# Fitting a minibinder to a DUF4878 domain-containing protein

The surface covered here belongs to a DUF4878 domain-containing protein from a Gemmatimonadaceae bacterium. It consists largely of one helical face, charged at one end and hydrophobic at the other, with loops on its flanks.

Target: MRKSVLMTALVLVTTACATTPSPGVRASPGDGMGSAAPRLAVDAFLDAVRTEDLQAMGATWGTERGPARESIERTELEKRVIILQCYLQHDSYRVLSEVPGEGGRRVVRVELSRGTQKRQPALHAIQGPGGRWFVENVELAAVRDFCGLPATPQTP

Starting binder: MSEEERREALERAIERVYELERRGASASEIVEVFEEFIDELLENNDFGEISRAILERLKRYLRRLVGRGATPPDISQFIWVLLAVVDFLAQ

A model of the two together, with the target as the first chain:
């Protein structure tokens, strides 16, 4: 009798060791998903925004059930993050405050700087499985006009 | 460009992407189809600043994926993302 599926899976598991856990292929389930604290989740999310790392944006976005990419279809997720990246693109940011929100959420207000323009959106962080934090939502009213005018690189 | 013309151009782009993938074309060649279609949209429509910025970012992102070694299937799957973005912007 053949164990073709098992052998193929085993070869791909060792070859998945050969496909072999390319660094960051995906945040491993249960490992590296989410952040230890609300501010760390916001930091990871905004760093992904700043570096235009849409895969990292999708990994740091989530709900109380875990990262969004485990519950949202990939095409929809990628559409959402490319659009969101446009609204949130910045050169630098700083955290202004972190306060309690509804349902155990934390509301982290930041100042995004892009050239001379500054905006102060609030990001909502939520705790998912294993006590890991994700960015759940961003209040986009404060950045409604940020996407329309791509920052001119101002390398004075 | 009318909505029907945009949809027709998108369908042609989709067909070309799949044809290129079937023929074993490079990821860069497939990205060129996306770039040409997005440029056609931008040239033939009076998009607002937000829509223009989103489409330009999608172009840049796809080209960065190629530079990072994305495979042809990795790129071709973005046809669905492009469709979803265009549908979003048409609202």
């Amino acid at each position: 009798m053949r164990k073709s599926v098992l052998m193929t899976a085993l070869v791909l598991v060792t070859t998945a060791c050969a496909t072999t856990p390319s660094p960051g292929v995906r945040a491993s389930p249960g490992d590296g998903m989410g952040s230890a604290a609300p501010r760390l989740a916001v930091d990871a999310f905004l760093d992904a925004v700043r570096t235009e790392d849409l895969q990292a944006m999708g990994a740091t976005w989530g709900t109380e059930r875990g990262p969004a990419r485990e519950s949202i279809e990939r095409t929809e997720l990628e559409k959402r993050v490319i659009i969101l990246q446009c609204y949130l693109q910045h050169d630098s940011y700083r955290v202004l405050s972190e306060v309690p929100g509804e349902g155990g959420r934390r509301v982290v207000r930041v100042e995004l700087s892009r050239g001379t323009q500054k905006r102060q959106p609030a990001l909502h962080a939520i705790q998912g499985p294993g006590g890991r934090w994700f960015v759940e939502n961003v209040e986009l009213a404060a950045v409604r006009d940020f996407c329309g005018l791509p920052a001119t690189p101002q390398t004075p | 460009m009318s909505e029907e013309e945009r949809r027709e151009a998108l369908e042609r782009a989709i067909e070309r992407v799949y044809e290129l993938e079937r023929r074993g074309a490079s990821a860069s060649e497939i990205v060129e189809v996306f770039e040409e279609f997005i440029d056609e949209l931008l040239e033939n429509n009076d998009f607002g600043e937000i829509s223009r910025a989103i489409l330009e970012r999608l172009k840049r992102y796809l080209r960065r994926l190629v530079g990072r070694g994305a495979t042809p299937p990795d790129i071709s799957q973005f046809i669905w993302v492009l469709l979803a973005v265009v549908d979003f912007l048409a609202q």

The target's helix runs from R74, T75, E78 and K79 to I82, I83 and C86, with E52, L54 and C147 nearby. The 91-residue binder meets it with helices 3 and 4. Every statement about binding comes from a prediction for a computed structure, and nothing is measured. Each design adds substitutions to the parent, the best binder up to that point.

## The faces of helices 3 and 4

I54G is strongly disfavored by the calculation. In the parent, binder I54 rests against the target's I83, C86 and C147, whereas the glycine design has no reliable docked position. Removing the side chain probably leaves a hydrophobic gap, and glycine may also loosen helix 3.

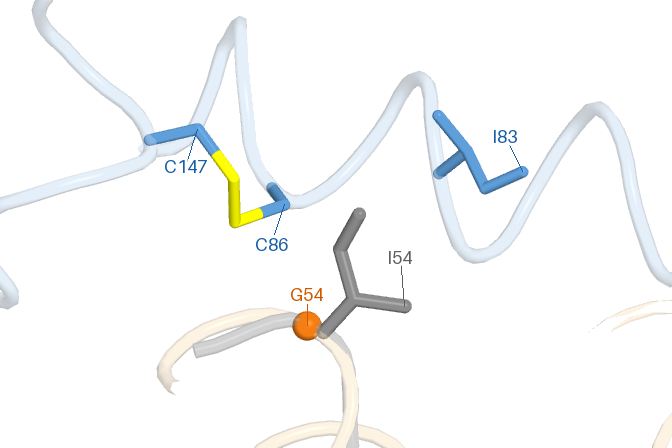
I54G overlaid on the parent's pose near target I83, C86 and C147, with the old side chain gray, the new one orange and target residues blue. Throughout, dashed lines are the polar contacts of just the one model drawn; some don't hold up in repeat predictions, and the text doesn't count them.

With D74F/W80D, predicted binding is greatly improved, and this design becomes the parent. On helix 4, D74 has no lasting contact, but F74 lies against the target's R74. Binder position 80 touches target T75 as either tryptophan or aspartate. An aromatic ring can stack on arginine, and an acid may suit this basic neighborhood, but neither substitution can be credited alone.

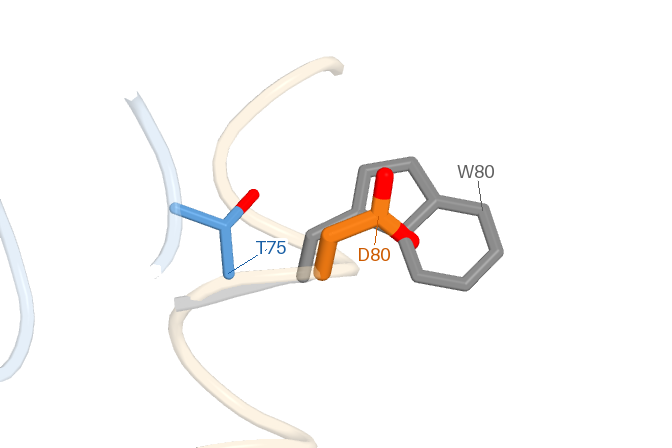
W80D beside target T75.

I54A/L58M ranks far lower. The parent's I54 covers the target's I83, C86 and C147, and its L58 meets I82; after the substitutions, the model cannot place the binder with confidence. Shortening I54 is a plausible cause, given the glycine result, although methionine may contribute.

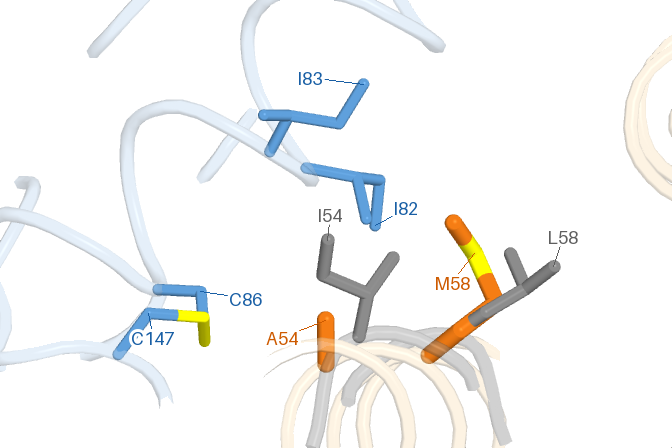
I54A/L58M overlaid on the parent's pose, with target I82, I83, C86 and C147.

The predicted effect of F88Y is positive, so it is carried forward. Both rings contact target I83 from the end of helix 4, and binder R57 now also reaches target I82. The hydroxyl gains no evident partner, though a more polar group may suit this spot near the target's K79.

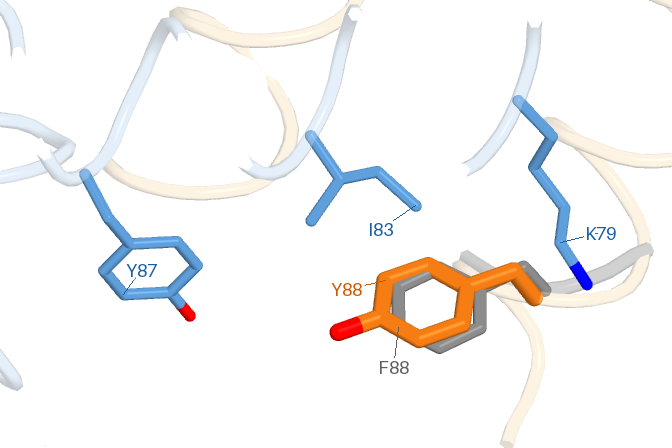
F88Y with target K79, I83 and Y87.

## Helix 3, from the C147 loop to D53

E49M/R68K leaves predicted binding about the same and is not kept. Binder position 49 touches target G148 with either side chain. R68 forms a salt bridge with target D53, while K68 only grazes Q55. Elsewhere, binder Y61 gains contacts with E78 and I82 as R57 and F78 lose theirs, so gains and losses may cancel.

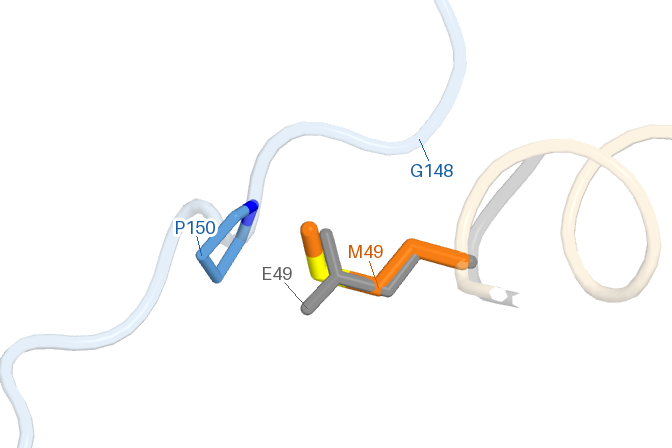
E49M near target G148 and P150.

I54A/F74M is much less likely to bind, by the model. The parent sets I54 against target I83, C86 and C147 and F74 against target R74, but this design finds no dependable pose. The substitutions cannot be separated, yet every design that shrinks I54 has fared this way.

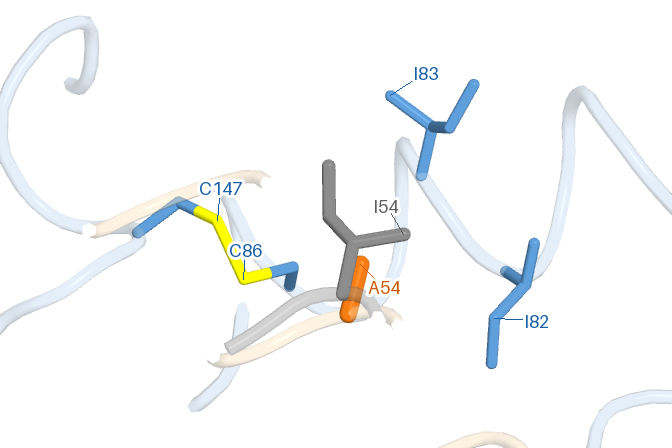
I54A overlaid on the parent's pose beside target I82, I83, C86 and C147.

For A53N, the predicted effect is neutral, and the parent stays. Binder A53 just brushes the target's C86, C147 and G148. Asparagine hydrogen-bonds to the backbone of C147 and L149, and binder R57 picks up a salt bridge with E52. Polar groups must shed water to pair up, which may explain why the new bonds bring no net gain.

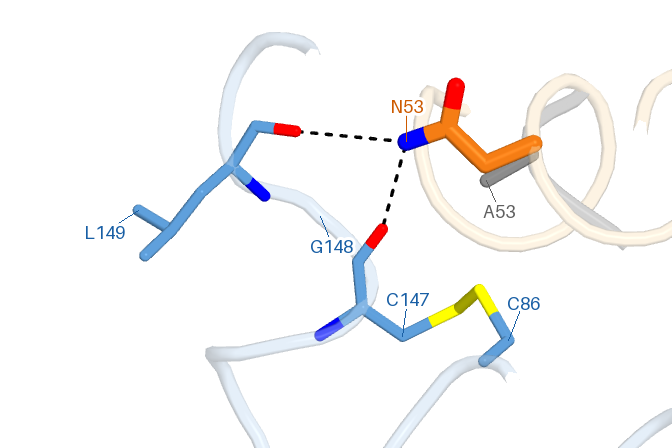
A53N among target C86, C147, G148 and L149.

## Around the target's K79, I82 and C147

A84L ranks far below the parent. The small alanine on helix 4 sits against target K79, whereas leucine contacts T75 and the binder shifts. Binder Y61 gains partners, but R57, F78 and D80 lose their packing against I82, E78 and T75, respectively. There seems to be too little room here for leucine.

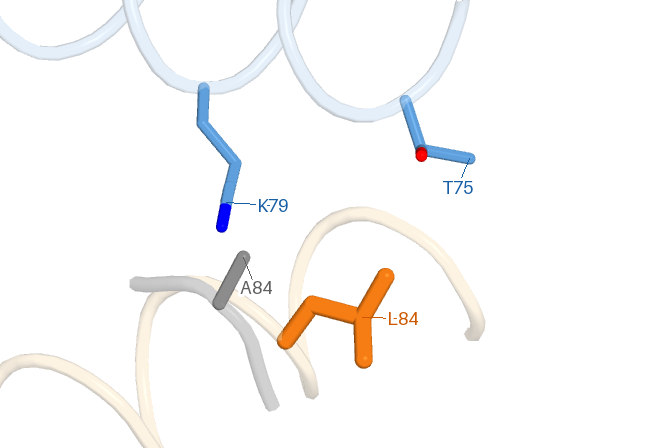
A84L next to target T75 and K79.

Y88E is favored by the calculation and becomes the parent. Glutamate keeps the tyrosine's contact with target I83 and adds a salt bridge to K79. The pose shifts too: binder Y61 settles on E78 and I82 and R60 on E52, while R68 loses its bridge to D53 and R57 and F78 give up some packing. Glutamate probably fits because its carbon stem can lie on isoleucine while its charge meets lysine.

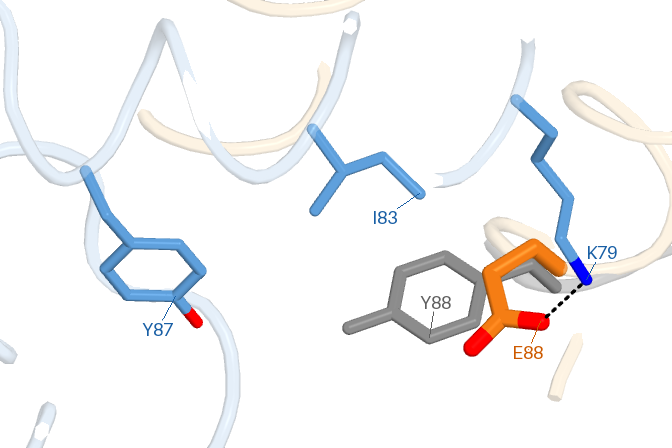
Y88E with target K79, I83 and Y87.

Predicted binding is reduced by I50S. On helix 3, both side chains touch target C147, and serine adds a hydrogen bond to its backbone. Binder R57 gains contacts, but Y61 leaves E78 and I82, and R60 no longer packs against E52. The hydrogen bond apparently cannot replace the isoleucine's hydrophobic bulk.

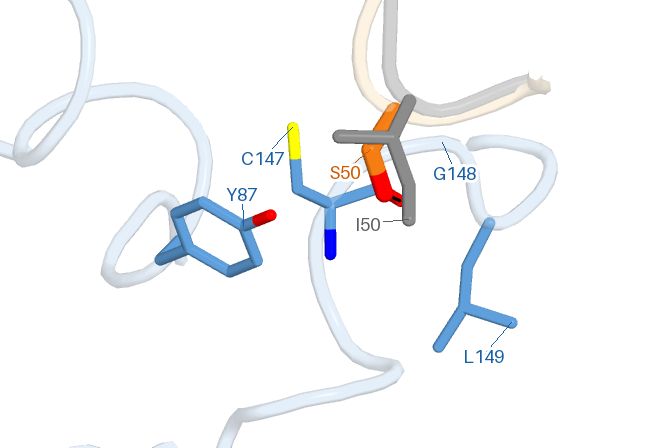
I50S beside target Y87, C147, G148 and L149.

The calculation strongly disfavors V85L. Binder V85 touches target K79, and leucine extends to I82 and I83 as well. However, binder Y61 loses E78 and I82, and R60 loses its packing on E52. The longer side chain may prop the surfaces apart, so reaching more residues need not mean a better fit.

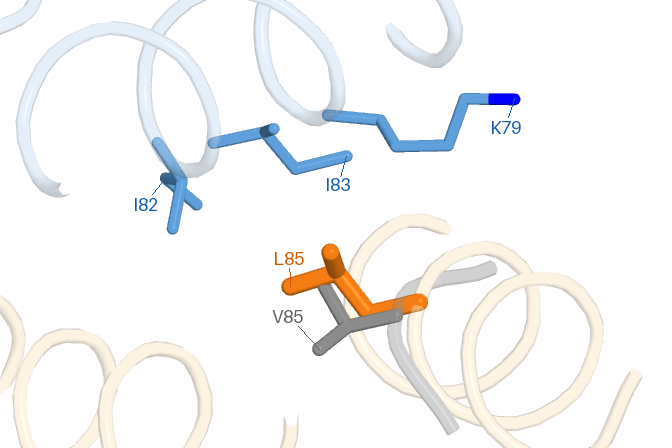
V85L against target K79, I82 and I83.

Y61F/V85L has a large negative predicted effect. Binder Y61 spans target L54, E78 and I82, while phenylalanine retains only L54. L85 again reaches beyond K79 to I82 and I83, and binder A84 loses K79; a new salt bridge from D80 to target R74 does not compensate. V85L alone ranks far lower, so the part played by Y61F is unclear.

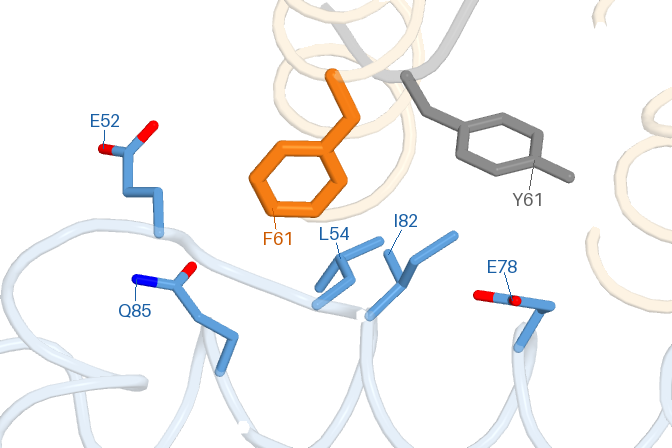
Y61F with target E52, L54, E78, I82 and Q85.

## Helix 1, the end of helix 4 and position 61

Predicted binding is essentially unchanged by E21D, which is not retained. This helix 1 position has no lasting target contact with either acid, and the charge is conserved.

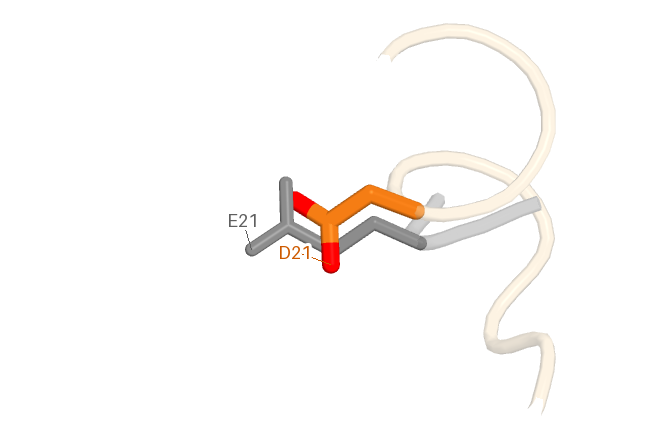
E21D, with no target residue close enough to draw.

With A90L, the binder is much less likely to bind, by the model. Neither side chain makes steady contact with the target from this end of helix 4. Binder Y61 loses E78 and I82, R60 loses packing on E52, and R57 gains Q89. Direct contacts do not explain the result; the extra bulk might disturb the binder's own helices.

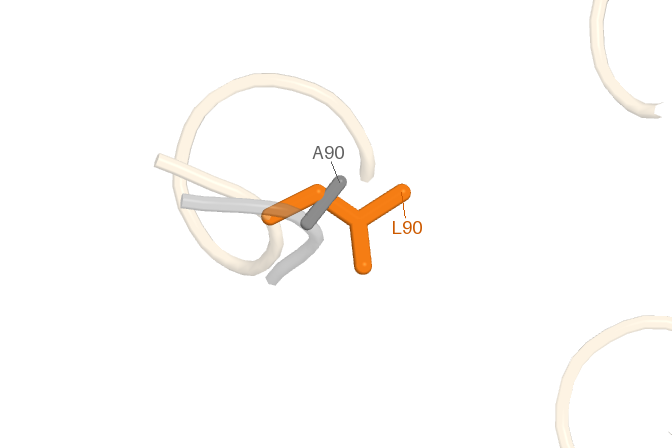
A90L, with no target residue near enough to show.

Y61F/L89E ranks much lower. In the parent, Y61 lies across target L54, E78 and I82, and L89 has no steady target partner. The new design has no trustworthy pose. Losing the hydroxyl could matter, as could placing a charge where leucine may support the binder's core.

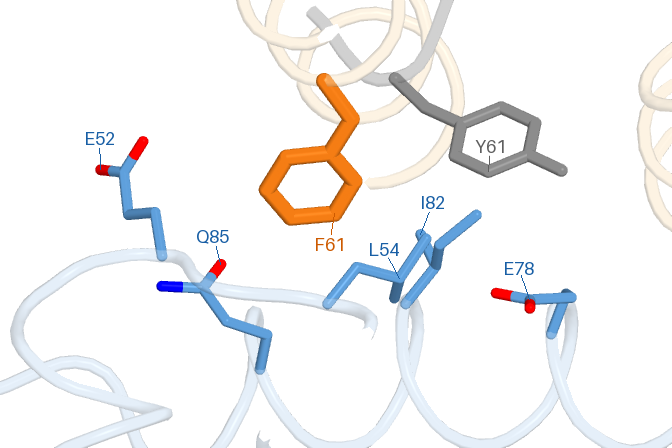
Y61F near target E52, L54, E78, I82 and Q85.

E15R ranks about level with the parent and is not kept. Neither side chain on helix 1 holds a target contact, which probably explains why reversing the charge matters so little.

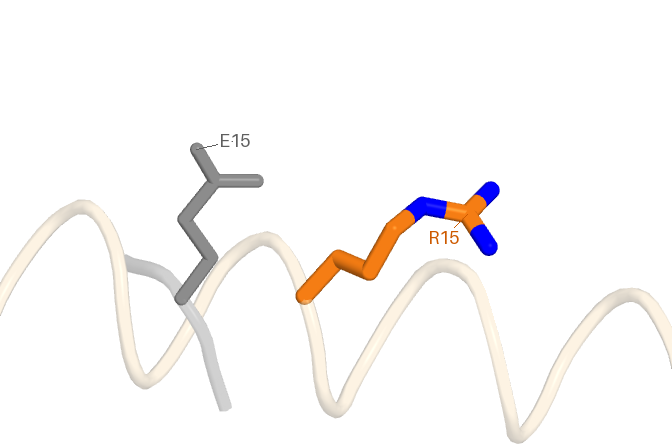
E15R, with no target residue within drawing range.

## What this target wants from a binder

The best design carries D74F/W80D/F88E, with position 88 changed by way of tyrosine. It ranks far above the start and has a confidently predicted interface.

Final binder: MSEEERREALERAIERVYELERRGASASEIVEVFEEFIDELLENNDFGEISRAILERLKRYLRRLVGRGATPPFISQFIDVLLAVVDELAQ

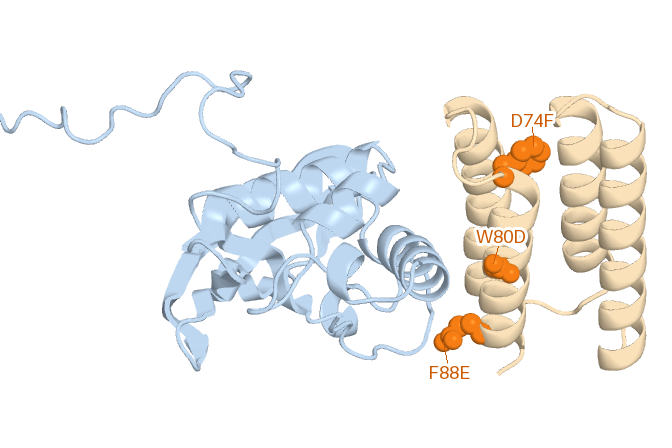
The final complex, with the target pale blue, the binder pale orange and side chains that differ from the start as orange spheres.

The predictions favor substantial hydrophobic side chains on helix 3: I54 over the target's I83, C86 and C147, and I50 against C147. On helix 4 they favor compact A84 and V85 against target K79, with E88 pairing with that lysine while touching I83. F74 and D80 are favored as a pair near the target's R74 and T75.

The modelled interface also rests on binder R57 hydrogen-bonding to Q85, R60 and R64 bridging to E52, V81 touching T75 and E78, and Y61 covering L54, E78 and I82. None of these positions is tested alone.

The calculations argue against shrinking binder position 54, putting serine at 50, or placing leucine at 84, 85 or 90. Y61F/L89E is also best avoided. Extra hydrogen bonds to the target's C147 loop and the helix 1 substitutions tried offer no predicted gain.